Nanobody design against a DUF7480 protein

The target is a DUF7480 domain-containing protein from Enterobacterales, and the sequence shown may be one domain of it.

Target sequence: MKRIFPLAFPFLLAGCPSIGDRIPVDYPATANLREGKVCITVQPQGDEKLAGISIYRLDEAQSRTFKFFDPLQDVAPNQCVPDEGYVFTPGQQYHFSAKLVSLNKQQAGEFPSAREFVAEFALQQAATELRLVSLPPSH

Starting nanobody (VHH): QVQLVESGGGLVQAEGSLRLSCLVSGDPLRFFEMGWYRQAPGKQREFVARIYLEGSIDYADSVRGRFTISKDNSKKTLYLQMGSLQPEDTAVYYCRLEAFGAYWGQGTQVTVSS

Backbone model:
Amino acid sequence: MKRIFPLAFPFLLAGCPSIGDRIPVDYPATANLREGKVCITVQPQGDEKLAGISIYRLDEAQSRTFKFFDPLQDVAPNQCVPDEGYVFTPGQQYHFSAKLVSLNKQQAGEFPSAREFVAEFALQQAATELRLVSLPPSH
Amino acid sequence: QVQLVESGGGLVQAEGSLRLSCLVSGDPLRFFEMGWYRQAPGKQREFVARIYLEGSIDYADSVRGRFTISKDNSKKTLYLQMGSLQPEDTAVYYCRLEAFGAYWGQGTQVTVSS
Repeated sequence: MKRIFPLAFPFLLAGCPSIGDRIPVDYPATANLREGKVCITVQPQGDEKLAGISIYRLDEAQSRTFKFFDPLQDVAPNQCVPDEGYVFTPGQQYHFSAKLVSLNKQQAGEFPSAREFVAEFALQQAATELRLVSLPPSH
Repeated sequence: QVQLVESGGGLVQAEGSLRLSCLVSGDPLRFFEMGWYRQAPGKQREFVARIYLEGSIDYADSVRGRFTISKDNSKKTLYLQMGSLQPEDTAVYYCRLEAFGAYWGQGTQVTVSS
């Protein structure tokens, strides 16, 4: 009985997505106004500290502002995440993300050892009043 | 500013090897997950590999056992060692910063000839 020649699989059969890919999960940050300024808060757990932030206008997603914190910064649940002087303009929509890392989990080989908190919001000027409207999370 | 610059692509014969590099400006490599993706002509971009902060690694099934992801924090570089290359591995390969949504490098072309 002749062996069937194994056909080279066409590249149309390449798997995407793969089983076992652990897609990162974003956590909700809270966006508010505090004394007329944008304030983003997060919910740290354990020894989590702030490693960095990313801020961009939703209509300019390729033009992102990044800020990194080395040494890592403390952050409390009721504290505004530092925006490092970023200027938010009324009439625009923003994506603000903050990365928190746990050195204890990282050193222990525990997954996950970091979490990303995301808020998307619109900043509006109505007469003399600034308003912030939270947007539904995008995926 | 953060920039991701891929290099090391080129033309290689089937069963050959290449090592891709992704140089990361702004030194975010220590605290951020990173990955490799690829896009073949006429196809959607697909996941290849990801390395996590705690050292665990995910591979797409199509490359498991043939490709190895690694990073060197001192050189601020993410690597993809590609072995046993086949024509279906032909694609533009992209480095991605996993920690701030979809942020990509410009890509490097890999072409595998029979």

The site spans target strands carrying Phe66, Phe68, Lys99 and Val101, together with Arg22 and Gln106 in helices and Asp70 and Phe111 in loops. All structures and binding changes described here come from a computer model, and none has been measured in a laboratory.

Each candidate is made from the current lead, the best design so far, and compared with it. Replacements are always in the nanobody, whose binding loops are CDR1, CDR2 and CDR3. Residues belong to the nanobody unless identified as the target's, and numbering is sequential along each chain rather than by an antibody scheme.

1. What does L53Y in CDR2 do to the starting design? Prediction: The modelled interface deteriorates sharply. Leu53 rests against target Gln106, whereas the tyrosine version cannot be placed reliably on the target. The larger, rigid ring may not fit the space available.

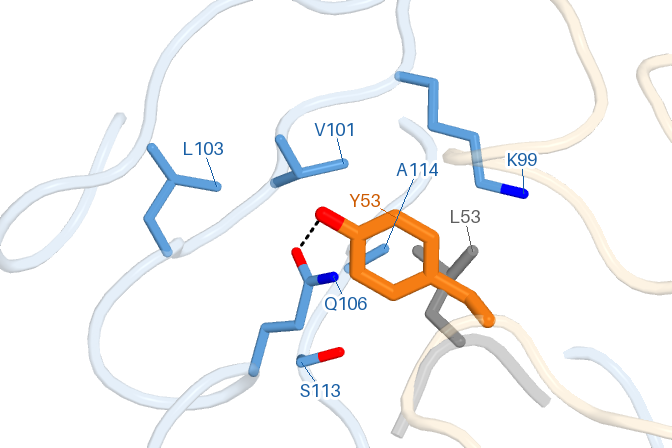
L53Y is shown with the old side chain gray, the new one orange, and target residues including Val101 and Gln106 blue. Each close-up shows one of several predicted models, with close polar atoms joined by dashes; a bond that most other predictions lack is treated as absent in the text.

2. How does S56T in CDR2 fare? Prediction: Computed binding goes down. Ser56 hydrogen-bonds to target Arg22, while threonine only leans against it. The nanobody shifts, gaining contacts with target Phe68 and Ser113 but losing others, including the salt bridge from Arg50 to target Asp21. The cost may lie in this wider rearrangement.

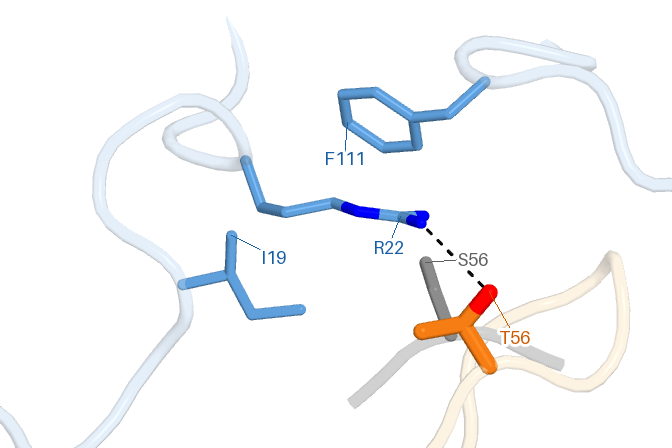
S56T is shown with target Ile19, Arg22 and Phe111.

3. What follows from E98L in CDR3? Prediction: The modelled interface deteriorates. Glu98 only grazes target Pro24 and Glu116, and leucine only grazes target Lys99. Such marginal contacts do not explain the loss.

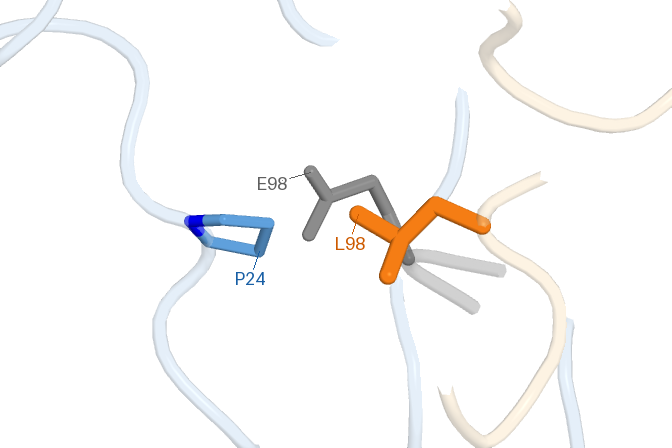
E98L appears with target Pro24.

4. How does R50L/E54G/F100P, spanning CDR2 and CDR3, compare with the current lead? Prediction: Predicted binding is much weaker. In the lead, Arg50 pairs with target Asp21, Glu54 lies along the target loop from Gly109 to Phe111, and Phe100 nestles against the target strands. The candidate has no dependable bound arrangement. Proline removes both an aromatic ring and a backbone hydrogen-bond donor, but its effect cannot be separated from those of the other replacements.

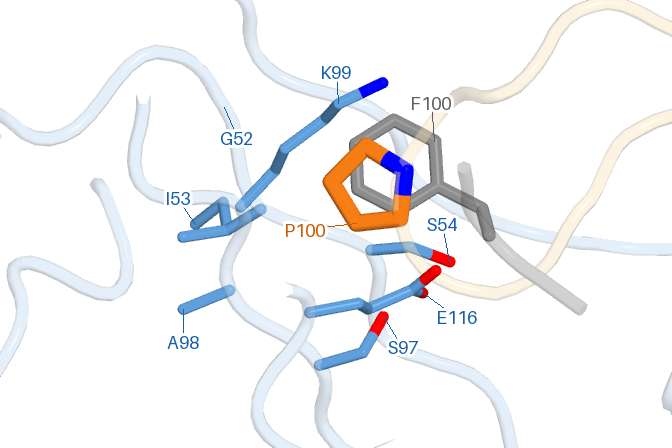
F100P is drawn with target residues including Ser54, Ser97, Lys99 and Glu116.

5. What is the effect of A99Y in CDR3? Prediction: Computed binding goes down. Ala99 hardly reaches the target, while tyrosine meets target Phe66 and Phe68. However, the nanobody moves, and Val2 and Pro28 lose hold of target Phe68. The new ring seems to gain its contacts at the expense of existing ones.

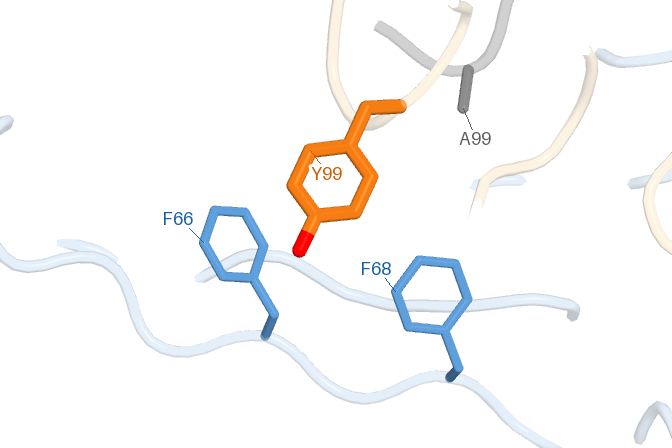
A99Y is shown with target Phe66 and Phe68, the old nanobody laid onto the new pose.

6. What happens with L53S in CDR2? Prediction: Predicted binding is weaker. Leucine's packing against target Gln106 gives way to a backbone hydrogen bond, and Tyr52 and Asp58 lose their bonds to the backbone of target Arg22. Alongside the tyrosine result, this suggests that position 53 suits a medium-sized nonpolar side chain.

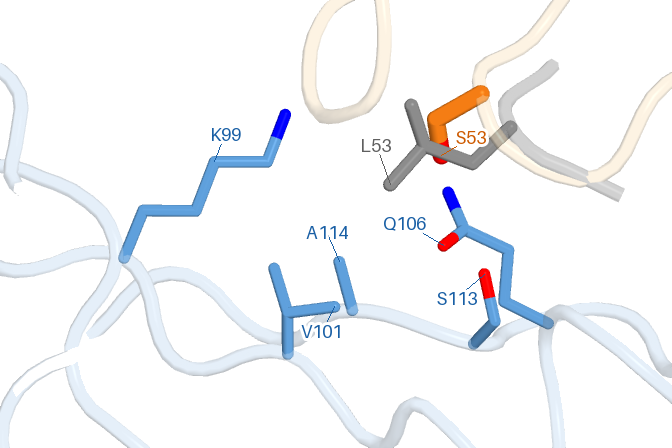
L53S appears with target residues including Val101, Gln106 and Ser113.

7. Which way does E98M in CDR3 move the design? Prediction: Computed binding goes down. Like leucine, methionine trades glutamate's faint contacts for a brush with target Lys99. The contacts again offer no explanation, although both replacements remove a negative charge that might be useful near that lysine.

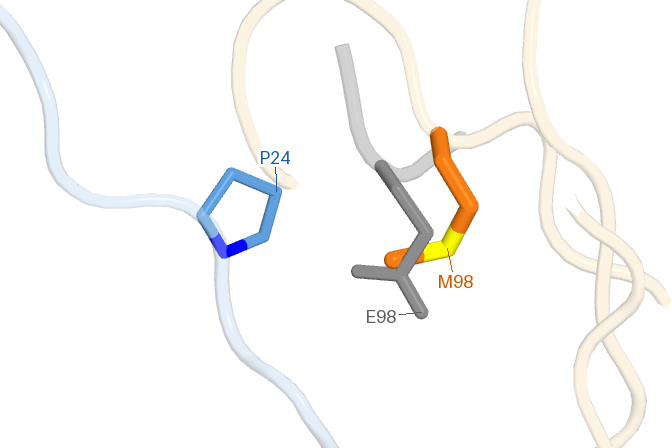
E98M is drawn with target Pro24.

8. What comes of F31D/E33S/D58R in CDR1 and CDR2? Prediction: The modelled interface deteriorates severely. In the lead, Phe31 covers a patch including target Leu72 and Val101, Glu33 forms a salt bridge with target Lys99, and Asp58 forms another with target Arg22. No trustworthy placement emerges for the candidate. Putting charge on a nonpolar patch, removing a salt bridge and facing arginine with arginine could each contribute.

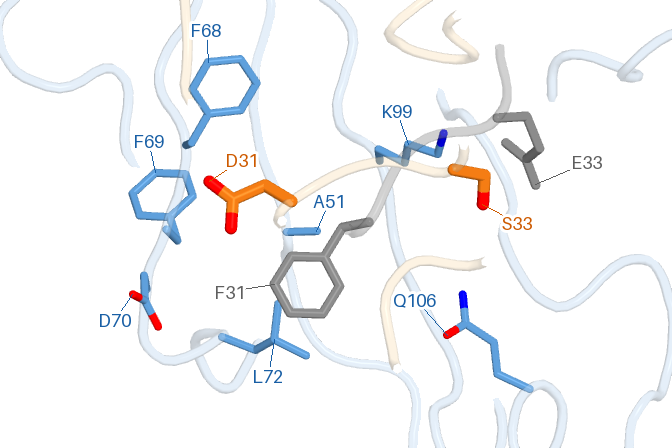
F31D/E33S is shown with target residues including Asp70, Leu72 and Lys99.

9. How does the design respond to G101H in CDR3? Prediction: Predicted binding is weaker. Gly101 makes little contact, whereas histidine reaches target Phe66. Elsewhere, CDR3 gains packing on target Phe68, but Phe47 parts from target Asp21 and Tyr52 from target Phe111. Added bulk on one side of the interface may loosen the other.

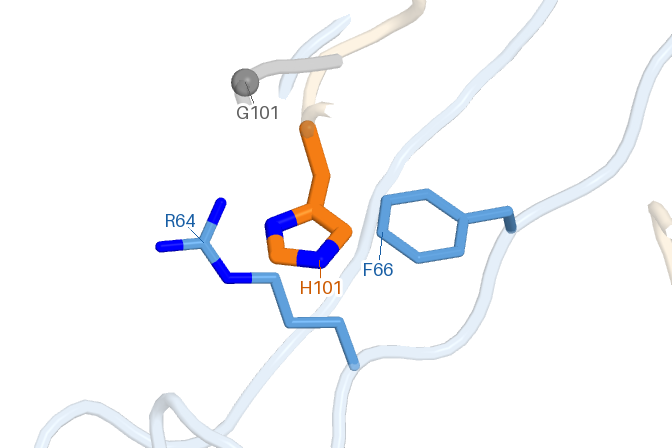
G101H appears with target Arg64 and Phe66, the old nanobody laid onto the new pose.

10. What does E54D in CDR2 do? Prediction: Computed binding goes down steeply. Glu54 lies against target Gly109, Glu110 and Phe111, but with aspartate the nanobody's position becomes uncertain. Aspartate keeps the charge and is one methylene shorter, so reach probably matters at this loop.

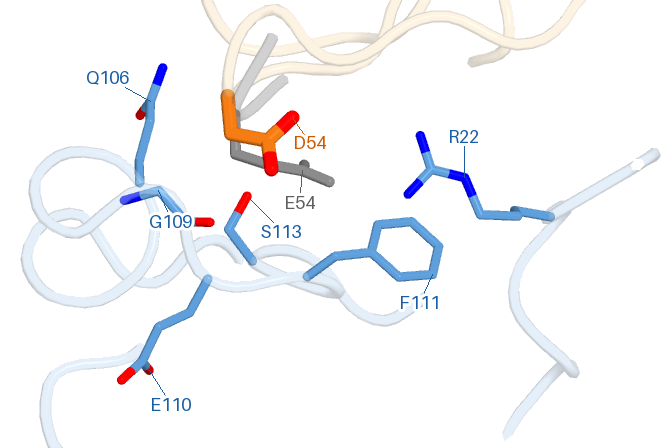
E54D is drawn with target residues including Gly109, Glu110, Phe111 and Ser113.

11. How does F31Y/E33D/S56I in CDR1 and CDR2 fare? Prediction: The modelled interface improves, and this candidate becomes the current lead. Tyr31 keeps phenylalanine's contacts, adds packing against target Gln106 and hydrogen-bonds to target Asp70. The salt bridge from position 33 switches from target Lys99 to target Arg22. Ile56 gives up serine's bond to target Arg22 and settles against target Phe111, a natural partner for a nonpolar side chain. The nanobody also shifts, and Glu54 gains hydrogen bonds to target Ser113. No single replacement can be given the credit.

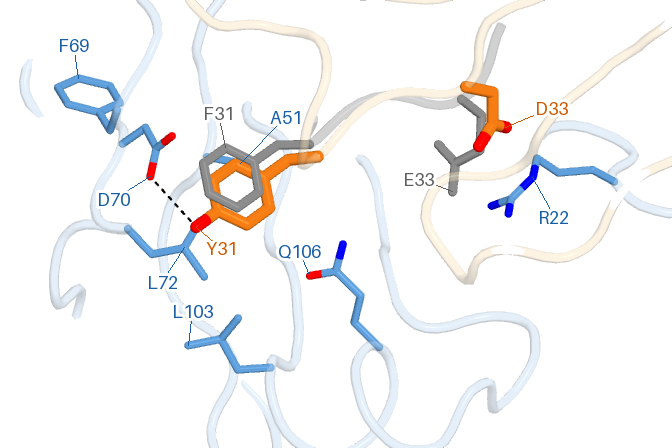
F31Y/E33D is shown with target residues including Arg22, Asp70, Leu72 and Gln106.

12. What is the result of L53I in CDR2? Prediction: Predicted binding is stronger, and the replacement is carried forward. Isoleucine retains the packing and backbone hydrogen bond that leucine now makes with target Gln106, and also reaches target Val101. Asp58 gains a salt bridge to target Arg22, though Tyr31 loses its hydrogen bond to target Asp70. Branching nearer the backbone apparently fits the same nonpolar volume more snugly.

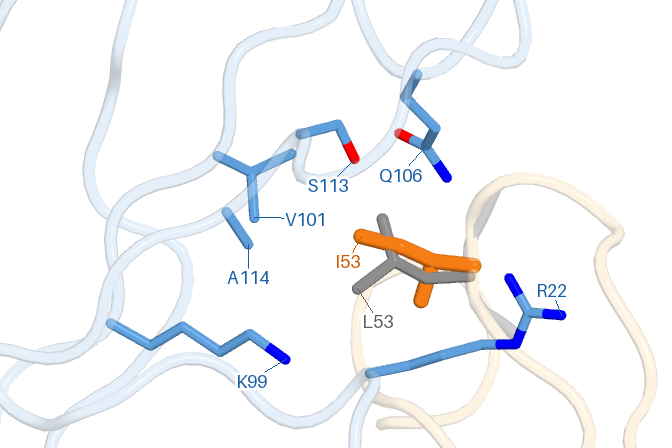
L53I appears with target residues including Lys99, Val101 and Gln106.

13. What happens with F32L/I56N/F100L, which alters every CDR? Prediction: Computed binding goes down. Leu32 still meets target Phe68 but loses phenylalanine's contacts with target Ala51 and Lys99. Asn56 stays against target Phe111, now as a polar partner, and Leu100 preserves most of the former ring's contacts. Reduced nonpolar surface may be responsible, though the individual effects remain unresolved.

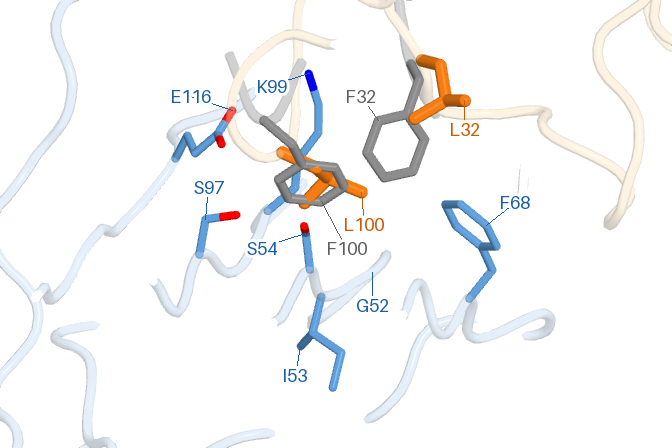
F32L/F100L is drawn with target residues including Ser54, Phe68, Lys99 and Glu116.

14. How does A102G in CDR3 compare with the current lead? Prediction: Computed binding goes up, making this the new lead. Both residues bond through their backbone to target Arg64, and Tyr31 loses a contact with target Ala51, so the contacts do not account for the gain. Glycine may let the loop adopt a less strained shape.

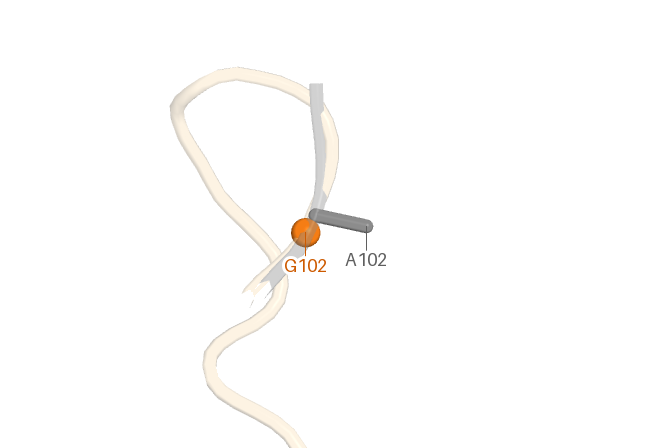
A102G is shown with no target residue close enough to draw.

15. What follows from G102H in CDR3? Prediction: The modelled interface deteriorates. Glycine's backbone hydrogen bond to target Arg64 disappears, and histidine only skims that residue. Glycine outperforms both alanine and histidine here, consistent with a preference for small size or backbone freedom.

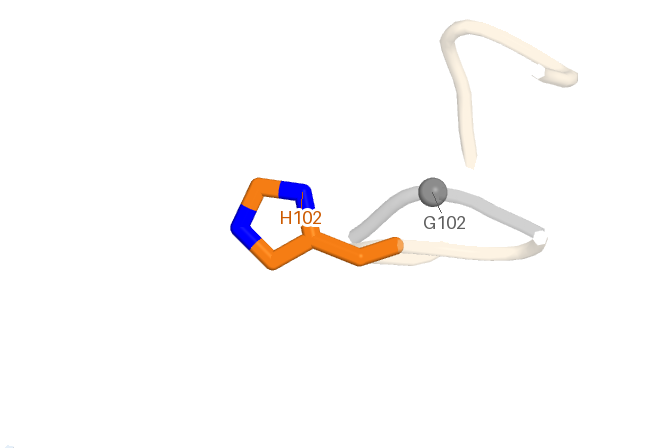
G102H appears with no target residue near enough to include.

16. Which way does E54I in CDR2 move the design? Prediction: Predicted binding is far weaker. Isoleucine still touches target Gly109 and Phe111 and adds target Gln106, but glutamate's hydrogen bonds to the side chain and backbone of target Ser113 vanish. Ile56 also leaves target Phe111. Taken with the aspartate result, this suggests that position 54 needs both length and a hydrogen-bonding tip.

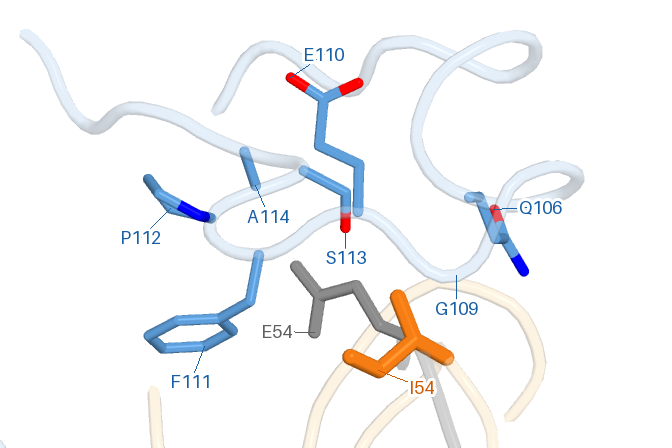
E54I is drawn with target residues including Gln106, Gly109, Phe111 and Ser113.

17. What comes of F32W/A99Y/F100W in CDR1 and CDR3? Prediction: Computed binding goes down by a wide margin. Trp32 adds target Gly52 to the earlier contacts, and Tyr99 reaches target Ser54 and Phe66, which alanine does not. Trp100, however, loses much of phenylalanine's packing, including that on target Phe66 and Lys99. The enlarged side chains may crowd the strand surface. A99Y is unfavorable alone in the starting design, so the tryptophans need not bear all the blame.

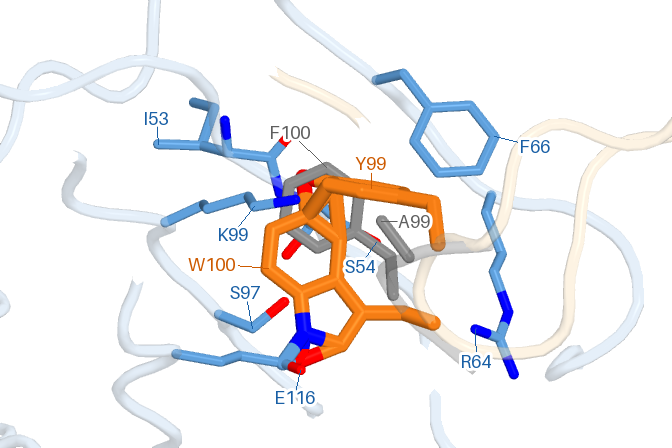
A99Y/F100W is shown with target residues including Ser54, Phe66, Lys99 and Glu116.

18. What is the effect of L97D in CDR3? Prediction: Predicted binding is weaker. Leu97 rests on target Phe68, whereas aspartate makes no lasting contact. Gln1 also loses its backbone bond with target Phe66, and Tyr31 slips from target Asp70 and Gln106. A short, charged side chain is probably a poor partner for the target's aromatic ring.

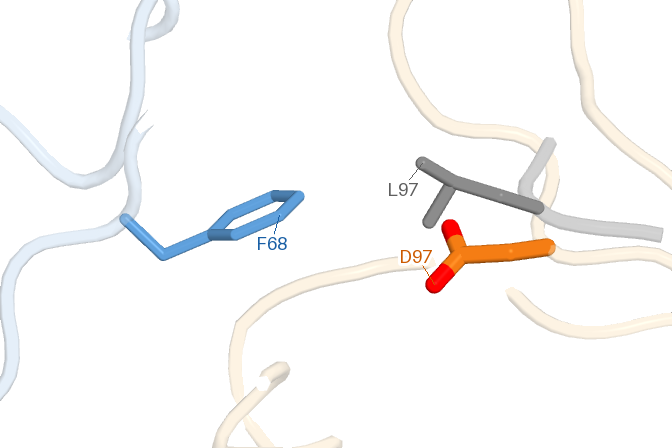
L97D appears with target Phe68.

The best design overall is candidate 14, which carries F31Y/E33D/L53I/S56I/A102G. Its predicted binding is much stronger than that of the starting nanobody, and its interface is modelled with confidence.

Final nanobody: QVQLVESGGGLVQAEGSLRLSCLVSGDPLRYFDMGWYRQAPGKQREFVARIYIEGIIDYADSVRGRFTISKDNSKKTLYLQMGSLQPEDTAVYYCRLEAFGGYWGQGTQVTVSS

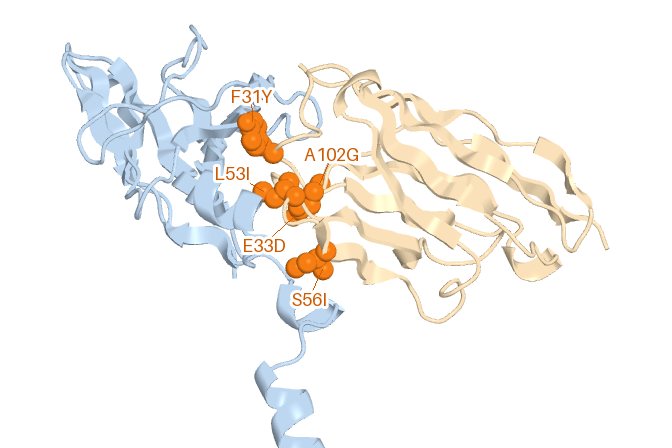
The whole final complex shows the target in pale blue and the nanobody in pale orange, with side chains that differ from the start as orange spheres.

Against this target, the predictions favor well-fitted nonpolar side chains over the strands. Phe100 contacts a broad stretch of them, while Val2, Pro28, Phe32, Leu97 and Tyr103 together cover target Phe66 and Phe68. An aromatic residue at position 31 suits target Leu72 and Val101, and neighboring Arg30 supplies a positive charge for target Asp70.

In CDR2, they favor isoleucine at position 53, against target Val101 and Gln106, and glutamate at position 54, long enough to hydrogen-bond to target Ser113. Ile56 offers a nonpolar partner for target Phe111, although it is supported only as part of a group with Tyr31 and Asp33. In CDR3, they favor keeping Glu98 and surrounding Phe100 with the small residues Ala99, Gly101 and Gly102.

The predictions argue against extra bulk around Phe100, a large ring or small polar residue at position 53, a shorter or nonpolar side chain at position 54, and a negative charge at position 97.